Biochemist: The target is an MmcQ/YjbR family DNA-binding protein, and the binder is an antibody Fv, numbered sequentially along its heavy chain (HC) and light chain (LC).

Target: MRTKSLCRVKDPDTVVVMCPLEEKELLIAAAPEIYYETDHYKGWPAVLVRIHAISTAELALRLERAFAMQAPKTVLKAWRKQSV

Starting design: VH: QVQLVQSGAEVKKPGSSVKVSCKASGGSFSLSIIGWVRQAPGQGLEWVGSVLVLMGRPNYARKFQGRVTITADKSSNIAYMELTSLRFEDTAVYYCARLRYLVIKGRPKIVQTGVDVWGQGTTVTVSS VL: QSALTQPPSASGSPGQSVTISCTGTYNDIGDYIYFSWYQQHAGKVPKLMIFEDSKRPSGVPDRFSGSKSGNTASLTVSGLQAEDEADYYCSSGSLGSSYLVFGGGTKLTVL

The two are predicted to dock like this:
């Protein structure tokens, strides 16, 4: 239950990824061809991602960030030690 | 509030590479654009490039494309600049910098408006 | 063509005003260009004096002012003091505003 979705498929071309609001604004401003929001998602900590436009490496960054938002502190500490 | 602390001085031979680190503390590293500016002895400030940390996307000045790699490690709050195929004219102080920027309303766009915070500089000397 | 042009030197006596210009070519002007200015004393790290053409960071005296007209930015130092002796650099976005460009610098001498 703390494992609420890191992301979900909205349609064949779009994935919704959990994302802090300030980061969402920057992502959309920097790469509107990849990241967007609809009125439905305004104020919600998630960004819409066009999967055909995003590289695998950048998508991995987004999913890693979504995991960091959701995971308990003890899991995050252990995970960060592994990635060094 | 925000501080940028750089790695120590380096002495390198022509043809080698150098990797300078820049550790950020305070503020939000994930929302930062980290730039690199160099200054050769007795010369002015010269833009090298930047990385938008959130996306891992670099921008390089044309002069340095092909020789420079700018990266960021969000887990450690460290940005890096690596310069390869060093020449005598690459002797300089290399500053990391946190940039100011605006997000333009009504149209998604980022406009860089200057350097907010400077690192202390890292002297790189290229000598045979 | 991508460079910002500054005079290599400027000078004034204590109490006078000095204006340093920074001119881009037409090729360097984009839709959203903001100029910034930096002061650098010998052997020191540069310090931001003006951003967004005319805004001063906290702690910068109001005798430092910035302006822009067309493709030329200006830094004016009024009430010139001995500690104002330094190198001054302008900066703005390049064509398309993808990264920063610096002027060549102006050595300000207080006579």

Structural biologist: All the structures, and the effects of every edit, come from computational predictions rather than measurements.

Biochemist: In the starting design, our baseline, HC L31 touches target E22 and E23, HC M55 touches target L27, A30 and E58, and HC Y101 meets target L26. How should HC L31N+M55F+Y101V rank in predicted binding?

Structural biologist: Far below the baseline. The binder has no reliable placement, so new contacts cannot explain the drop.

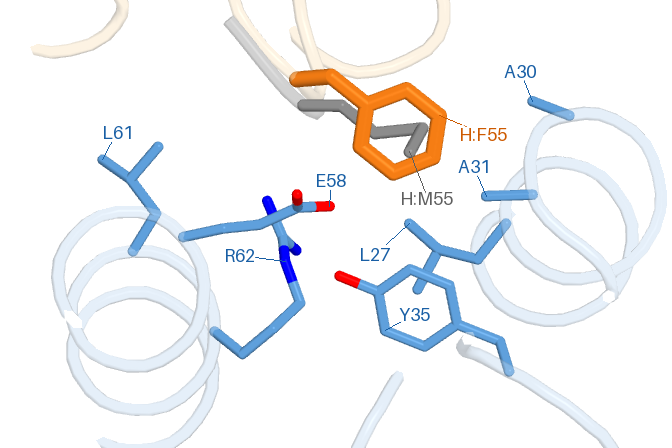
HC M55F near target L27, A30 and E58, with the old side chain gray, the new one orange and target residues blue. Each close-up shows one of several predicted models, with close polar atoms joined by dashes; some don't hold up in repeat predictions, and the text doesn't count them.

Biochemist: HC S30 hydrogen-bonds to target E23, HC R57 forms salt bridges with target E33 and E58, and HC V103 touches target A29. What does HC S30G+R57S+V103S do to the modelled strength of the complex?

Structural biologist: Nothing notable, so the baseline stays. HC G30 and S57 lose steady contact, and HC S103 only grazes target A29. A new salt bridge from HC K109 to target E33 may compensate, or the lost polar bonds may contribute little.

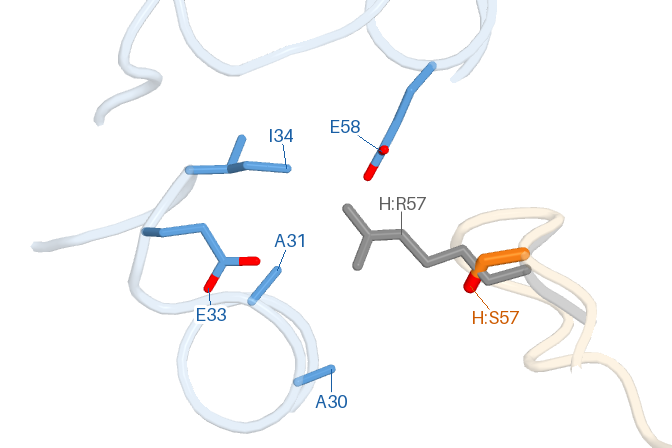
HC R57S near target E33 and E58.

Biochemist: HC L52 and Y101 both rest against target L26. Would you keep HC L52H+Y101F or drop it?

Structural biologist: Drop it; predicted binding suffers badly, and the docking becomes uncertain. Histidine may be too polar beside that leucine, or the tyrosine hydroxyl may matter, but there are no dependable contacts to judge by.

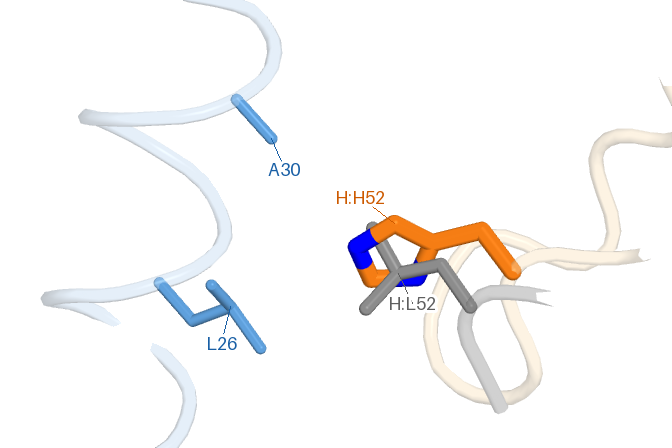
HC L52H near target L26 and A30.

Biochemist: Next is HC S28N+L54I+P108K. HC S28 has no steady contact, and HC P108 touches target A29. HC L54 lies against target E23, L26, L27 and R62, with a backbone hydrogen bond to that arginine. Which way, if any, would predicted binding move?

Structural biologist: It stays put, as does the baseline. HC I54 preserves the backbone bond and all the packing except against target R62, so isoleucine seems tolerated. HC K108 meets target P32 instead of A29, and HC N28 makes no lasting contact.

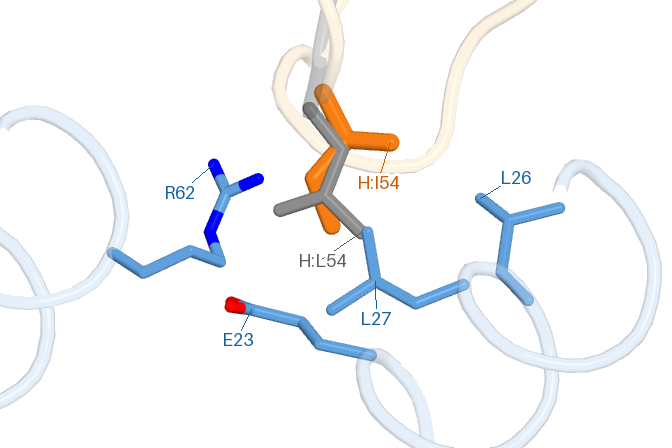
HC L54I among target E23, L26, L27 and R62.

Biochemist: How should HC S28N + LC Y32I rank, when neither original residue steadily touches the target?

Structural biologist: Level with the baseline in predicted binding, so it isn't adopted. Neither replacement engages the target, which probably explains it. Elsewhere, HC K105 gains contact with target E25, while HC S30 loses its hydrogen bond.

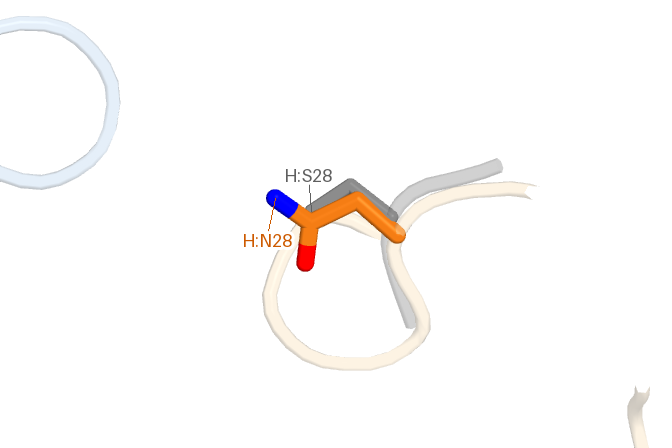
HC S28N, with no target residue close enough to draw.

Biochemist: HC L31 covers target E22 and E23, and HC M55 reaches target L27, A30 and E58. What does HC L31G+M55L do to the complex?

Structural biologist: It is predicted to weaken it. HC G31 only brushes target E23 and L26, while HC L55 meets target L27, A30 and Y35. Losing the side chain at HC 31 may cost useful packing, though either edit could be responsible.

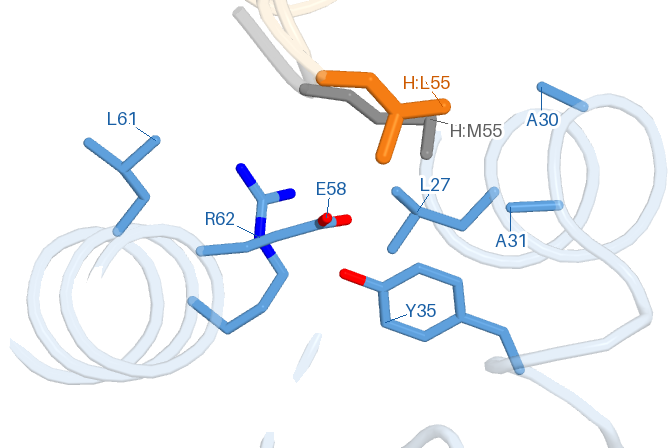
HC M55L near target L27, A30, Y35 and E58.

Biochemist: HC L54 sits among target E23, L26, L27 and R62, and HC R57 pairs with target E33 and E58. Keep or drop HC L54M+R57L?

Structural biologist: Drop it; expected binding falls sharply, with no trustworthy binding arrangement. An earlier variant loses the arginine without harm, so I suspect the flexible methionine or the new leucine more than the missing salt bridges.

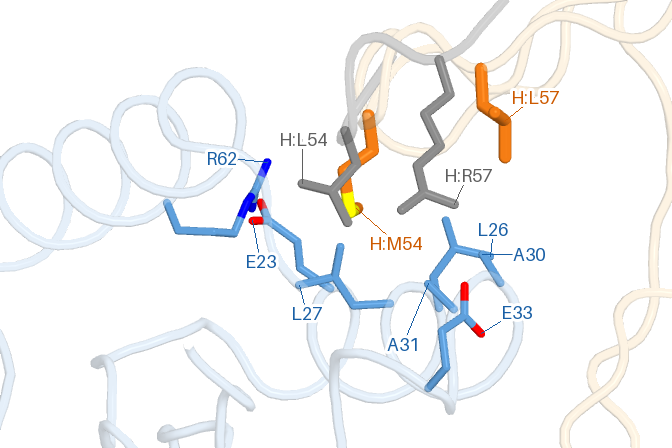
HC L54M+R57L near target E23, L26, L27, E33 and R62.

Biochemist: HC S28 lacks a partner, HC L54 has those same neighbours, and HC V103 touches only target A29. Where would HC S28N+L54I+V103I move predicted binding?

Structural biologist: Upward, and this becomes the baseline. HC I103 spans target E25, L26 and A29. HC I54 holds target E23, L26 and L27 plus the backbone bond, while HC N28 remains unengaged. The other two edits already appear in a neutral variant, so isoleucine's wider coverage of the helix at HC 103 is the likeliest cause, though it isn't isolated.

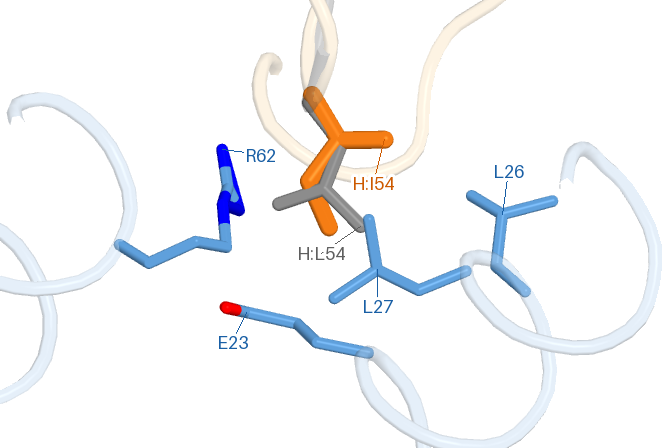
HC L54I beside target E23, L26, L27 and R62.

Biochemist: HC M55 now touches target L27 and A31, and HC L31 still meets target E22 and E23. How should HC L31Q+M55L rank?

Structural biologist: Below the baseline in modelled binding. HC Q31 retains only target E23, and HC L55 touches target L27 and A30. A polar amide may cover the glutamates' carbon stems less well than leucine, but the methionine edit could also be costly.

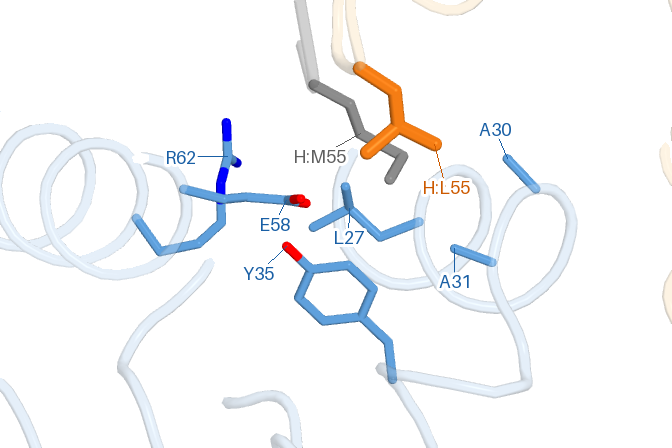
HC M55L near target L27, A30 and A31.

Biochemist: With those same starting contacts, and HC P108 against target A29 and P32, what does HC L31I+M55V+P108K do to the complex?

Structural biologist: It weakens it, by prediction. HC I31 retains its partners and adds target L26, but HC V55 touches only target E58, and HC K108 only target P32. Valine may be too short to reach target L27 as methionine does.

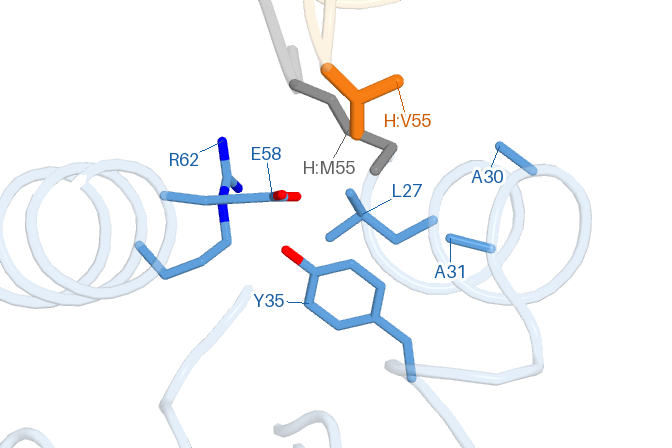
HC M55V near target L27, A31 and E58.

Biochemist: HC I103 covers target E25, L26 and A29, and HC I110 covers target L26, A29 and A30. Would you keep HC I103L+I110F?

Structural biologist: Drop it; predicted binding suffers. HC L103 retains just target E25, and HC F110 just target A30. Both let go of target L26 and A29, suggesting that shape matters here as well as hydrophobicity.

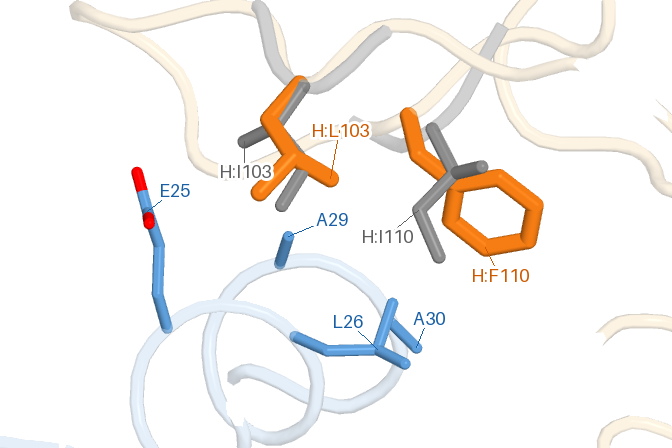
HC I103L+I110F around target E25, L26, A29 and A30.

Biochemist: HC L31 touches target E22 and E23, HC I54 target E23, L26 and L27, and HC I110 target L26, A29 and A30. In what direction would HC L31W+I54F+I110L move binding?

Structural biologist: Steeply downward, in the prediction. HC W31 trades target E22 for L26, and HC F54 loses target E23. HC L110 gains a backbone hydrogen bond with target A29, but both it and HC L52 lose target L26. The large rings may crowd the helix and displace neighbouring side chains.

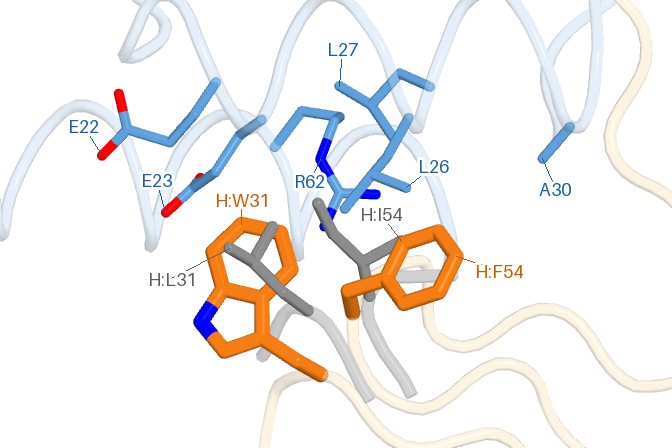
HC L31W+I54F near target E22, E23, L26 and L27.

Biochemist: HC S30 now only skims target E23, HC G56 has no steady partner, and HC I110 meets target L26, A29 and A30. How should HC S30Y+G56D+I110V rank?

Structural biologist: Above the baseline in predicted binding, so it takes over. HC Y30 lies against target E23 and R65, HC D56 reaches target L61, and HC V110 retains target A29 and A30. HC K74 also no longer sits near the like-charged target R62. Extending onto the target's second helix plausibly helps, although no single edit can take credit.

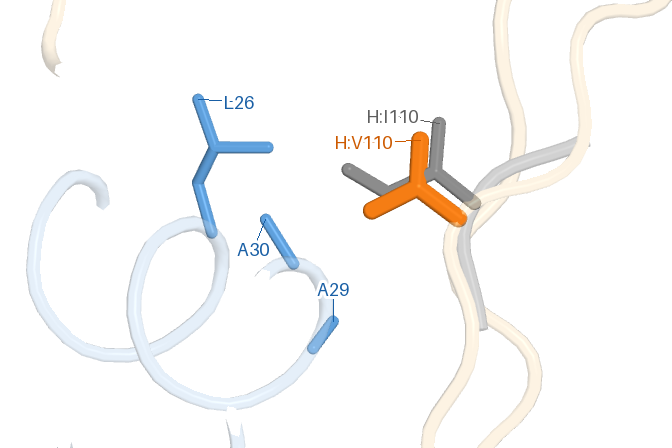
HC I110V beside target L26, A29 and A30.

Biochemist: HC I54 contacts target E23, L26 and L27, HC K109 grazes target A29, and HC V110 touches target A29 and A30. What does HC I54T+K109R+V110F do to modelled strength?

Structural biologist: It weakens the complex. HC T54 hydrogen-bonds to target E23 and R62 but loses both leucines. HC R109 and F110 keep their predecessors' contacts, while HC P108 comes away from target A29 and P32. The polar bonds apparently cannot repay the lost packing.

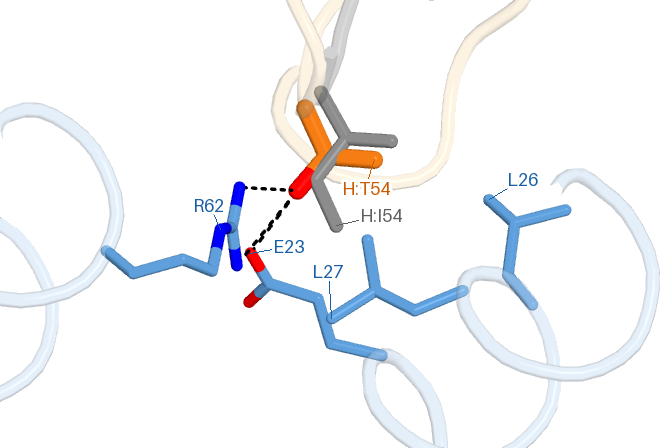
HC I54T among target E23, L26, L27 and R62.

Biochemist: HC Y30 rests on target E23 and R65, and HC I54 on target E23, L26 and L27. Keep or drop HC Y30W+I54V?

Structural biologist: Keep it; predicted binding improves. HC W30 adds target L61, and HC V54 preserves isoleucine's contacts, including the backbone bond. HC M55 regains target A30, and HC V110 reaches target L26. The broader ring and smaller branched residue may together allow a closer fit.

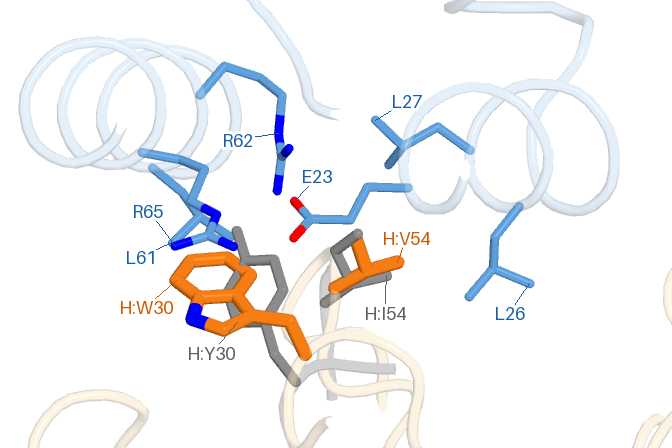
HC Y30W+I54V near target E23, L26, L27, L61 and R65.

Biochemist: Which design is best overall?

Structural biologist: That last one, carrying HC S28N+S30W+L54V+G56D+V103I+I110V. Its modelled interface is confident, and its predicted binding is far better than the start's.

Final design: VH: QVQLVQSGAEVKKPGSSVKVSCKASGGNFWLSIIGWVRQAPGQGLEWVGSVLVVMDRPNYARKFQGRVTITADKSSNIAYMELTSLRFEDTAVYYCARLRYLIIKGRPKVVQTGVDVWGQGTTVTVSS VL: QSALTQPPSASGSPGQSVTISCTGTYNDIGDYIYFSWYQQHAGKVPKLMIFEDSKRPSGVPDRFSGSKSGNTASLTVSGLQAEDEADYYCSSGSLGSSYLVFGGGTKLTVL

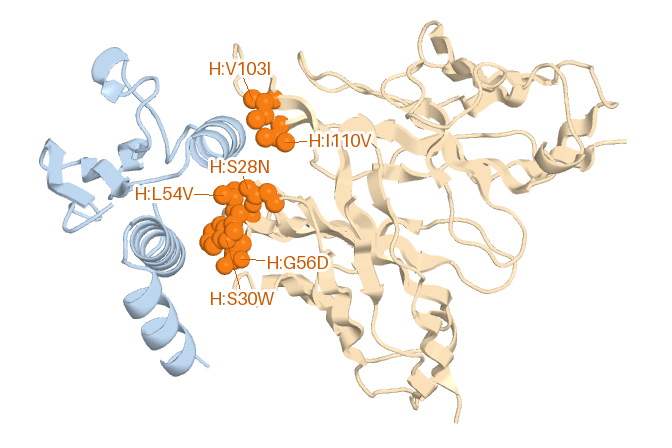
The whole final complex, with the target pale blue, the binder pale orange and side chains that differ from the start as orange spheres.

Biochemist: What does this target want from a binder?

Structural biologist: The predictions favor close, mostly nonpolar packing around target L26, L27, A29 and A30, supplied by the heavy chain. That means compact branched side chains: valine or isoleucine at HC 54 and 110, and isoleucine at HC 103. They also favor a large aromatic at HC 30, reaching target E23, L61 and R65, and retain the backbone bond from HC 54 to target R62. Aspartate at HC 56 accompanies a gain, while the salt bridges from HC R57 appear dispensable.

Retain HC L31, L52, M55 and Y101, since every variant altering them fares worse. Avoid methionine, phenylalanine or threonine at HC 54, and phenylalanine or leucine at HC 110. These preferences all come from combined edits, so each remains an inference.